# Refining a nanobody against an XRE family regulator

The target is an XRE family transcriptional regulator from Campylobacterota, or possibly one domain of it.

Target sequence: MPSKYTDDSLEEFHRRIGLNVKLAREQKGITQLELSNMLGYKSVSVVSKAELCIERKYFGIDHLYQIAKVLDIDICDLIRTD

Starting nanobody: QVQLVESGGGLVQAGGSLRLSCAASRSDFIMYPVGWYRQAPGKQRELVADIVGVGVTSYADSVKGRFTIARDNAKNTAYLQMNSLKPEDTAVYYCNANLDEWGTLRLWGQGTQVTVSS

The predicted pose of the binder on its target:
Amino acid sequence: MPSKYTDDSLEEFHRRIGLNVKLAREQKGITQLELSNMLGYKSVSVVSKAELCIERKYFGIDHLYQIAKVLDIDICDLIRTD
Amino acid sequence: QVQLVESGGGLVQAGGSLRLSCAASRSDFIMYPVGWYRQAPGKQRELVADIVGVGVTSYADSVKGRFTIARDNAKNTAYLQMNSLKPEDTAVYYCNANLDEWGTLRLWGQGTQVTVSS
Repeated sequence: MPSKYTDDSLEEFHRRIGLNVKLAREQKGITQLELSNMLGYKSVSVVSKAELCIERKYFGIDHLYQIAKVLDIDICDLIRTD
Repeated sequence: QVQLVESGGGLVQAGGSLRLSCAASRSDFIMYPVGWYRQAPGKQRELVADIVGVGVTSYADSVKGRFTIARDNAKNTAYLQMNSLKPEDTAVYYCNANLDEWGTLRLWGQGTQVTVSS
């Protein structure tokens, strides 16, 4: 069977989640800094790194819960790959 | 070592008010998100209210209109204002929060007793 545990496959999943957050945020017309402020973060660092998976920083489930609440969207829209 | 610390519990007559506070024991931690839970004797712990980000709140049906959750980011403190208290609100109240913005340090406080006499 082909390996489905490669870093590339898991990395692609995380990149899709980051893209989903970016698109949802942009559809609401808000910047990364504005989302960070709505989340109560000290800086833009979490949002900016996790949207692009910079330094292998990713949105976790707790992040997605909070983001869906502050954007008033369905959390499933942040996870869906289609 | 950082802890969550609840305060403000006590004994109050029905119809009275209390304000609970939850704070990190070190000021360099910020809470993400904050939830208040309660547990009465013989019952499971239940969510009472939570606050996400700077102001997105939700409440259990049993406390809507009577309880208000709020957050003071300057003091790094969350509050639960409890008005029109009923004997059914008698419980140990706990706060829960993540203290790391990457979600790696989720803690419970030790709890504060609220007792509402009839």

Residues are numbered sequentially along each chain, not by an antibody scheme. The target's site includes the helical residues Asn37 to Leu39, Val46, Ala50, Asp62, His63, Tyr65, Gln66, Lys69 and Val70, together with the loop residues Gly40 to Lys42, Lys57 and Tyr58. The nanobody meets it with its three binding loops, CDR1, CDR2 and CDR3.

Every structure and binding outcome here is a model's prediction, presumably a reasonable guess, and none is a measurement. Mutations are always in the nanobody, and each mutant is built from and compared with the best design so far.

## 1. F29V, P33N, N98F and G103H

This mutant outperforms the starting design in silico. In CDR1, Asn33 keeps proline's contact with the target's Gln66 and adds a hydrogen bond, while position 29 has no lasting contact before or after. In CDR3, Phe98 rests against the target's Asp62 instead of hydrogen bonding to it.

Gly103 only grazed that aspartate, but His103 lies against the target's Asp62 and His63 and hydrogen bonds to Gln66, although the nanobody's Trp102 loses touch with His63. Fuller coverage of this polar patch may explain the gain, but no mutation can be credited alone. All four are carried forward.

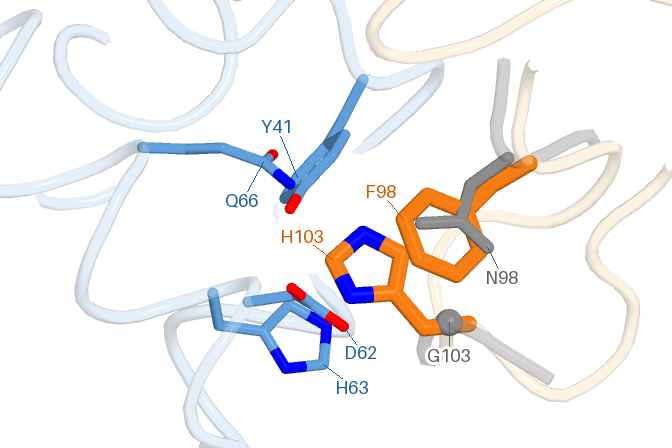
G103H and N98F near the target's Asp62, His63 and Gln66, with old side chains in gray, new ones in orange and target residues in blue. Throughout, dashed lines are the polar contacts of just the one model drawn; some don't hold up in repeat predictions, and the text doesn't count them.

## 2. D28S, V56L, F98N and H103S

Together these mutations are computed to be unfavorable. Asn98 regains its hydrogen bond to the target's Asp62, but the smaller Ser103 no longer reaches His63 or Gln66. In CDR2, Leu56 keeps the target's Lys69 and loses Val70. Position 28 stays out of steady contact.

New contacts elsewhere, including a salt bridge from the nanobody's Arg106 to the target's Asp62, apparently fail to compensate. The set is dropped.

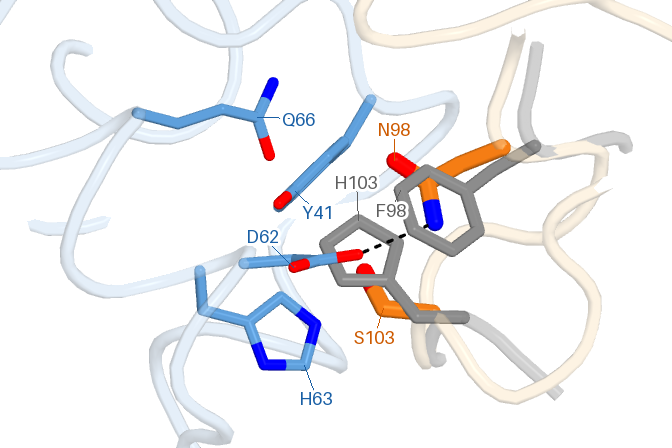
H103S and F98N beside the target's Asp62, His63 and Gln66.

## 3. V54P, V56I, S58N and H103G

The mutant underperforms in silico by a wide margin and is discarded. The model cannot place it reliably, so only the old contacts offer clues. Val54 shared a backbone hydrogen bond with the target's Met38, and proline, which is rigid and lacks an amide hydrogen, could disrupt it. The other mutations alter residues touching the target's Lys69, Val70 and the Asp62 patch, so the cause remains open.

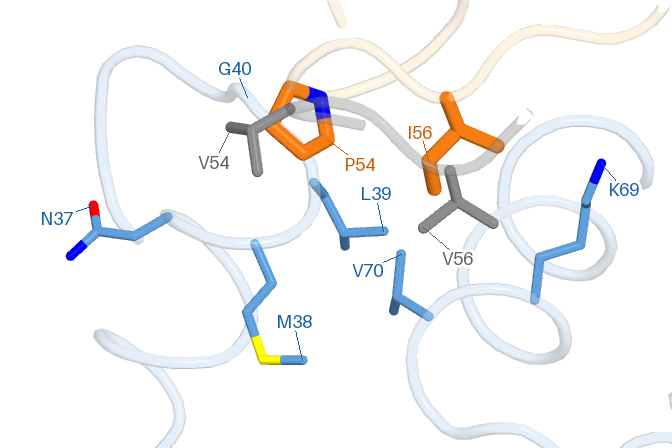
V54P and V56I with the target's Met38, Lys69 and Val70.

## 4. Y32D, V54L and R106A

This combination is computed to be strongly unfavorable and is not kept. No trustworthy complex emerges. Tyr32 in CDR1 lay against the target's Tyr41, and a short, charged aspartate is a poor substitute for an aromatic ring. That is a plausible cause, but Leu54 also changes the side chain beside the target's Met38, and replacing Arg106, which had no steady contact, could act indirectly.

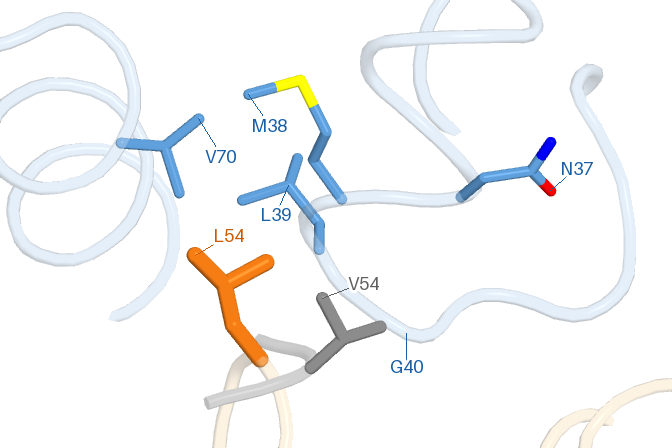
V54L beside the target's Met38 and its neighbors.

## 5. W102Q

With this single CDR3 mutation, the design underperforms badly in silico. Tryptophan spread across the target's Val46, Lys49, Ala50 and Lys57, whereas glutamine only brushes Val46 and His63. Lysines have long hydrocarbon stems, so this patch offers considerable nonpolar surface, which probably needs a broad ring to cover it. Trp102 stays.

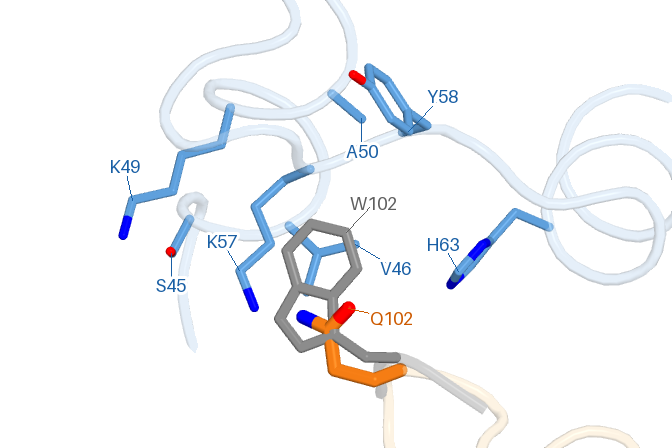
W102Q among the target's Val46, Lys49, Ala50 and Lys57.

## 6. S58T

This mutation is computed to be roughly neutral. Threonine retains a hydroxyl and makes the same hydrogen bond to the target's Lys69 as serine does. Its extra methyl finds no new partner, and Ser58 remains.

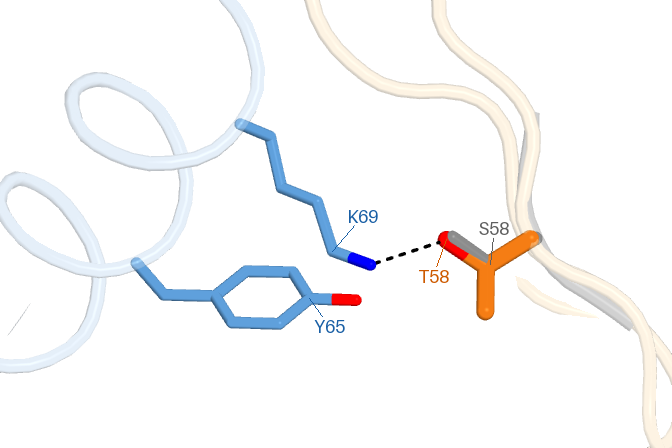
S58T near the target's Tyr65 and Lys69.

## 7. V56W

In silico, the mutant performs about as well as the best design so far. Tryptophan preserves valine's contacts with the target's Lys69 and Val70 and also reaches Met38. There seems to be room for bulk here, but the added contact brings no clear benefit, so Val56 is retained.

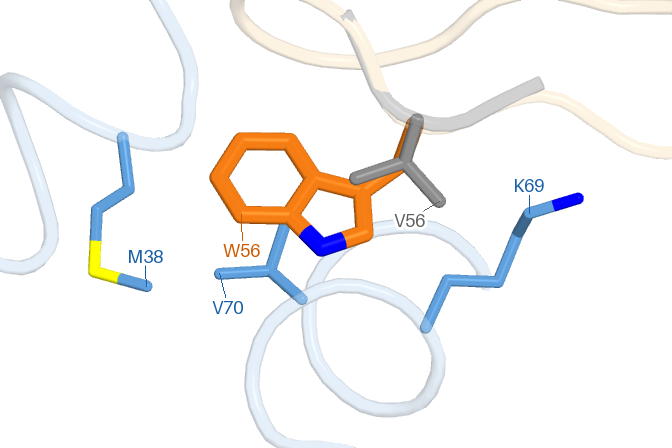
V56W with the target's Met38, Lys69 and Val70.

## 8. V56I, S58N, F98N and H103G

These four mutations underperform in silico and are set aside. Ile56 touches the target's Val70 but loses Lys69, and Asn58 gives up serine's hydrogen bond to that lysine. Asn98 hydrogen bonds to the target's Asp62, while Gly103 has only a faint contact with His63. Small gains by the nanobody's Tyr32 and Trp102 do not rescue the design.

This is mutant 3 with F98N in place of V54P, and it does settle on the target. That strengthens the suspicion against Pro54 without proving it.

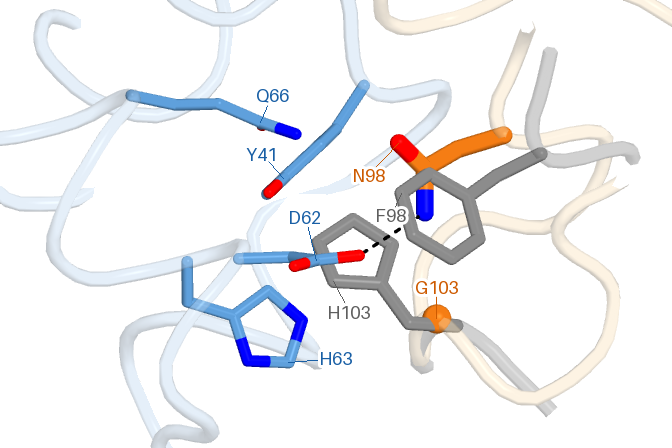
H103G and F98N near the target's Asp62, His63 and Gln66.

## 9. W102Y

The computed effect of this mutation is highly unfavorable. Tyrosine still contacts the target's Val46 and Lys57 and adds a hydrogen bond to Ser45, but it loses Lys49 and Ala50. Taken with W102Q, this suggests that aromatic character is not enough and that the breadth of tryptophan's fused rings matters. Trp102 is kept.

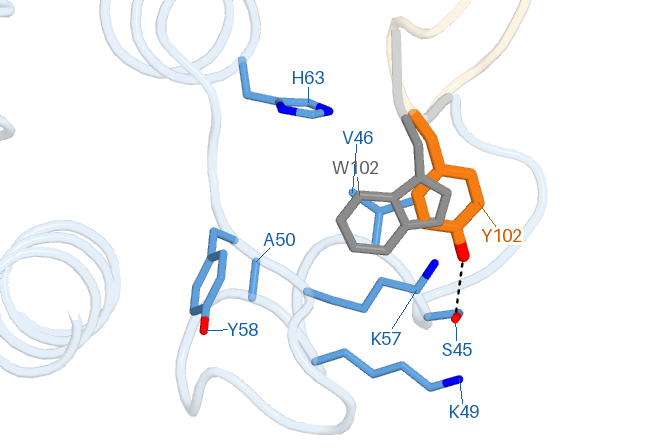
W102Y with the target's Ser45, Val46, Lys49, Ala50 and Lys57.

## 10. F98L

Leucine here underperforms phenylalanine in silico. Both lie against the target's Asp62. Elsewhere, the nanobody's Ile30 loses the target's Lys42, while its His103 gains a hydrogen bond to the His63 backbone and its Arg106 a salt bridge to Asp62. These contacts do not readily explain the decline, though a flat ring may fit better than a branched chain. Phe98 stays.

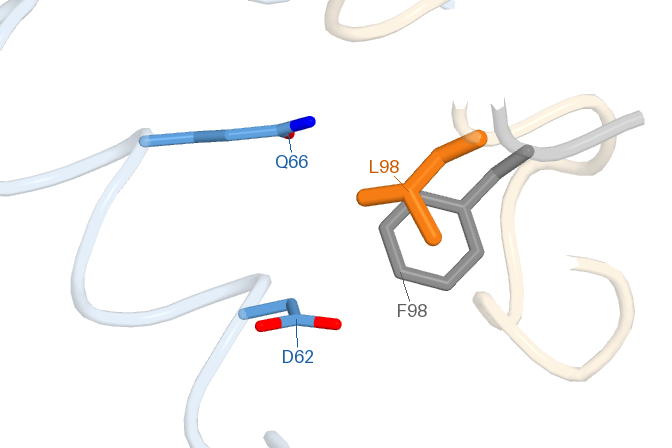
F98L beside the target's Asp62 and Gln66.

## 11. N33T

The mutant comes out about level in silico. Threonine keeps the hydrogen bond to the target's Gln66, though it no longer lies as closely against that residue. Either small polar side chain seems to serve, and Asn33 remains for now.

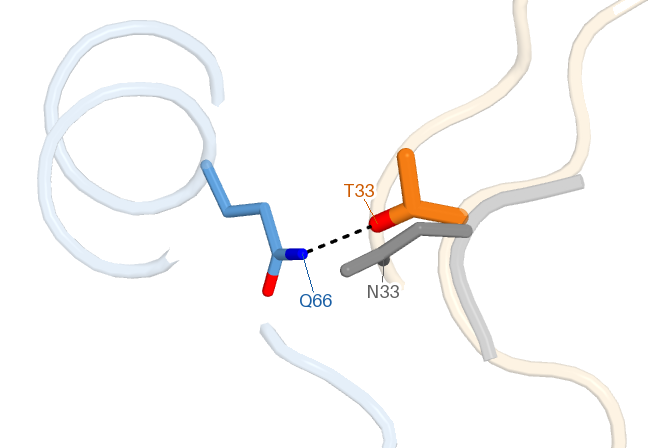
N33T next to the target's Gln66.

## 12. V54I

This change is computed to make little difference and is not adopted. Isoleucine, like valine, touches the target's Met38 and keeps the backbone hydrogen bond to it. That bond involves no side-chain atoms, which may be why an extra carbon matters so little.

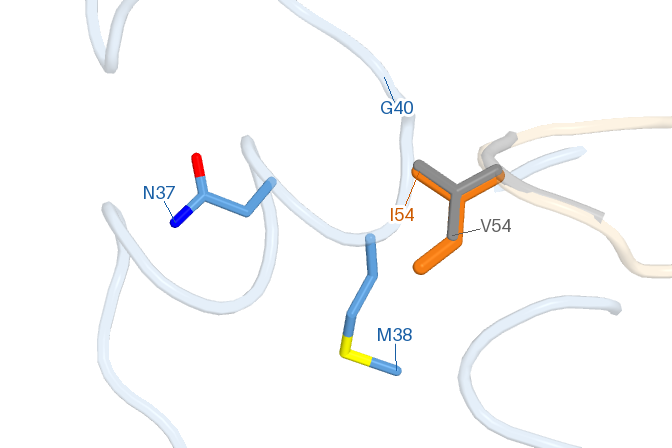
V54I near the target's Asn37, Met38 and Gly40.

## 13. F98Y

Tyrosine roughly matches phenylalanine in silico. Its ring still rests on the target's Asp62, and its hydroxyl can account for an added hydrogen bond. Since leucine does worse, the ring appears more useful than the bond, whose value may be offset by displacing water from the aspartate. The design keeps Phe98.

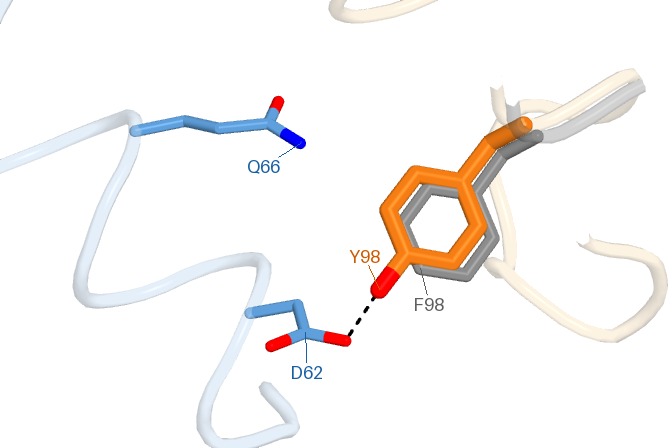
F98Y with the target's Asp62 and Gln66.

## 14. H103N

The mutation is computed to be favorable. Asparagine keeps histidine's contacts with the target's Asp62 and His63 and its hydrogen bond to Gln66, and it adds a hydrogen bond to His63. A compact amide that can both donate and accept such bonds probably suits this polar patch. The gain comes even though the nanobody's Ile30 slips away from the target's Lys42. Asn103 joins the best design so far.

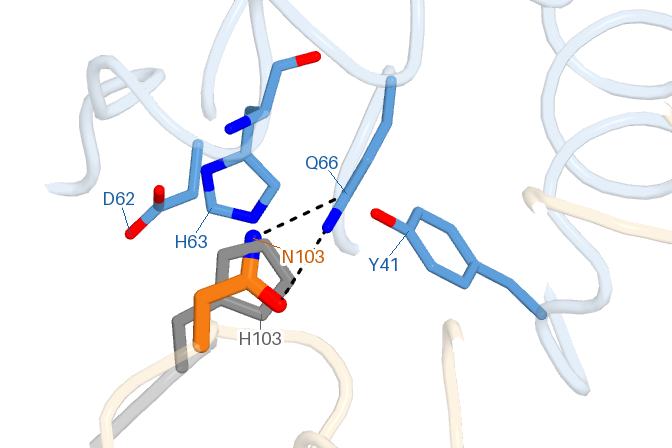
H103N among the target's Asp62, His63 and Gln66.

## 15. V52H, G53W, V56I and S58Y

These CDR2 mutations underperform severely in silico. The nanobody shifts on the target. Trp53 presses against the target's Leu39 and Gly40, which glycine only skimmed. His52 keeps the target's Gln66 but loses Lys69, Ile56 moves from Val70 toward Tyr65 and Gln66, and Tyr58 finds no stable partner.

CDR1 gains contacts around the target's Gly40 and Lys42, but the hydrogen bonds from Asp50 to the target's Tyr65 and from Val54 to its Met38 disappear. Added bulk may be prying CDR2 out of place. None of the four is kept.

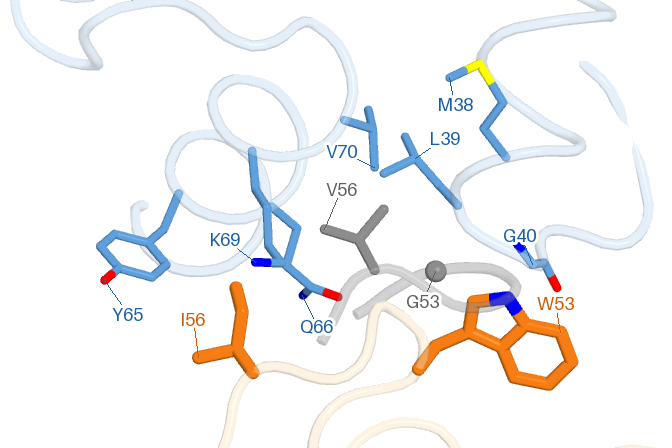
G53W and V56I with the target's Leu39, Gly40, Tyr65, Gln66, Lys69 and Val70.

## 16. I30S, N33L and V54G

This trio outperforms the best design so far in silico. In CDR1, Ser30 hydrogen bonds to the target's Lys42, which isoleucine hardly reached, and Leu33 extends from the target's Gln66 onto Tyr65. Gly54 gives up side-chain contact with the target's Met38 but preserves the backbone hydrogen bond.

The nanobody's Tyr32 and Val52 now also touch the target's Gly40 and Leu39, respectively, and its Asp50 forms a salt bridge with Lys69. Asn103 loses its bond to the target's Gln66 and some contact with His63. CDR1 and CDR2 may be seating more closely, though the individual contributions are unresolved. All three mutations are carried forward.

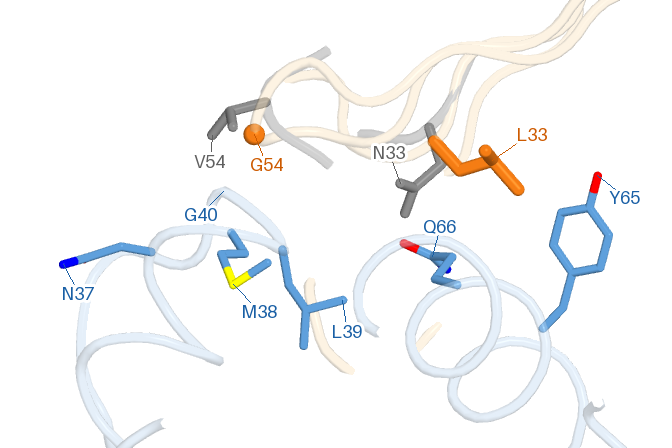
V54G and N33L near the target's Met38, Tyr65 and Gln66.

## 17. L33P

Restoring the original proline is computed to be very unfavorable. It touches the target's Gln66 but not Tyr65. Ser30 also loses its bond to the target's Lys42, and Glu101 in CDR3 loses contact with Val46. Proline's short reach and constrained backbone may therefore disturb more than its own position. Leu33 stays.

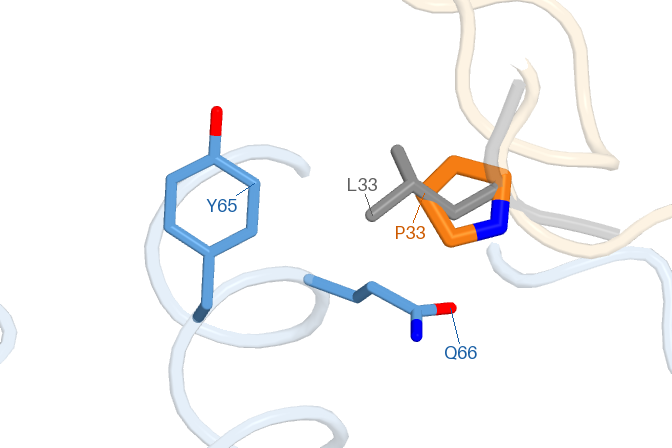
L33P beside the target's Tyr65 and Gln66.

## 18. D50P, V52L, S58A and F98W

In silico, this mutant underperforms drastically and is rejected. Its position on the target is too uncertain to interpret. Proline cannot supply Asp50's hydrogen bond to the target's Tyr65 or its salt bridge to Lys69, and Ala58 removes another hydrogen bond to that lysine. Leu52 enlarges a valine nestled among the target's Leu39, Gln66, Lys69 and Val70, while Trp98 adds bulk at Asp62. Any of these could contribute.

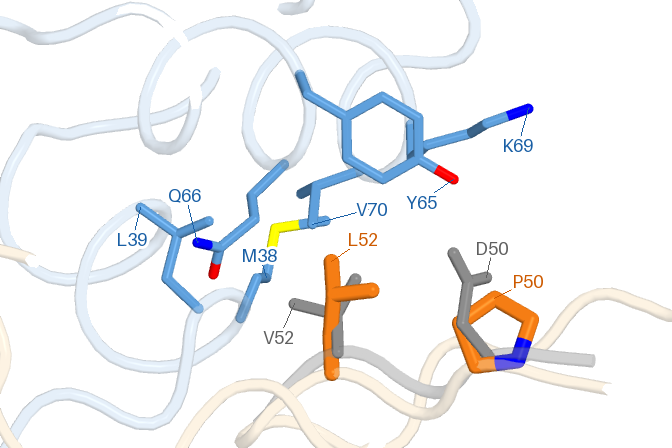
V52L and D50P with the target's Leu39, Tyr65, Gln66, Lys69 and Val70.

## 19. S58G

The computed effect is close to neutral. Glycine loses serine's hydrogen bond to the target's Lys69 and only grazes it. The bond seems dispensable, perhaps because the nanobody's Asp50 also engages that lysine. Ser58 is retained.

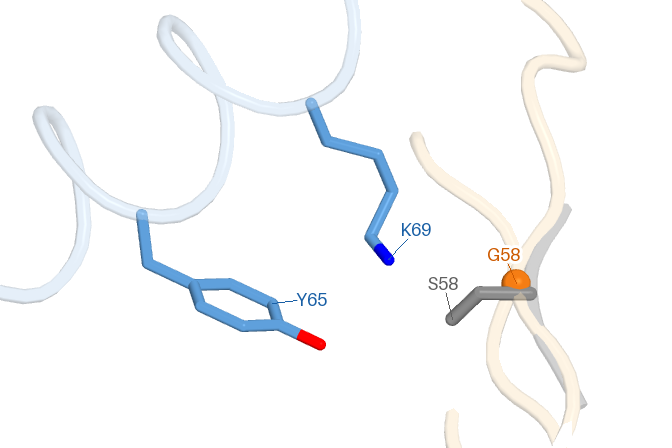
S58G near the target's Tyr65 and Lys69.

## The resulting design

Mutant 16 is the best overall. It far outperforms the start in silico, has a confidently predicted interface, and carries F29V, I30S, P33L, V54G, N98F and G103N.

Final nanobody: QVQLVESGGGLVQAGGSLRLSCAASRSDVSMYLVGWYRQAPGKQRELVADIVGGGVTSYADSVKGRFTIARDNAKNTAYLQMNSLKPEDTAVYYCNAFLDEWNTLRLWGQGTQVTVSS

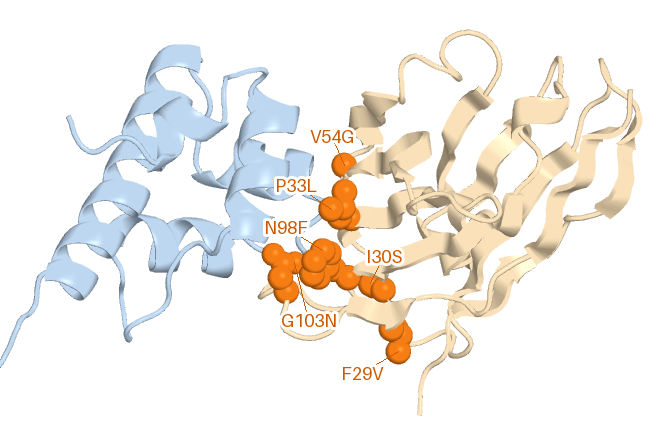
The whole final complex, with the target in pale blue, the nanobody in pale orange and side chains that differ from the start as orange spheres.

## What this target wants from a binder

In CDR3, the predictions favor tryptophan at 102 across the target's Val46, Ala50 and Lys57, an aromatic ring at 98 against Asp62, and asparagine at 103 hydrogen bonding to His63. In CDR1, they favor leucine over proline at 33, against the target's Tyr65 and Gln66. Single mutations support each of these preferences.

Other features of the favored design are not tested in isolation. Ser30 hydrogen bonds to the target's Lys42, Tyr32 and Glu101 lie against its Tyr41, Asp50 engages its Tyr65 and Lys69, and compact Val52 fits between its Leu39 and Val70. Position 54 supplies a backbone hydrogen bond to the target's Met38, which survives with glycine, valine or isoleucine. Positions 56 and 58 appear more forgiving, accepting tryptophan and either threonine or glycine, respectively.

The predictions argue against shrinking Trp102, putting leucine at 98 or proline at 33, and, less certainly, introducing proline or several bulky residues into CDR2. They also caution against judging a mutation by a new hydrogen bond alone, since Tyr98 adds one to no clear effect and Tyr102 adds one while faring much worse.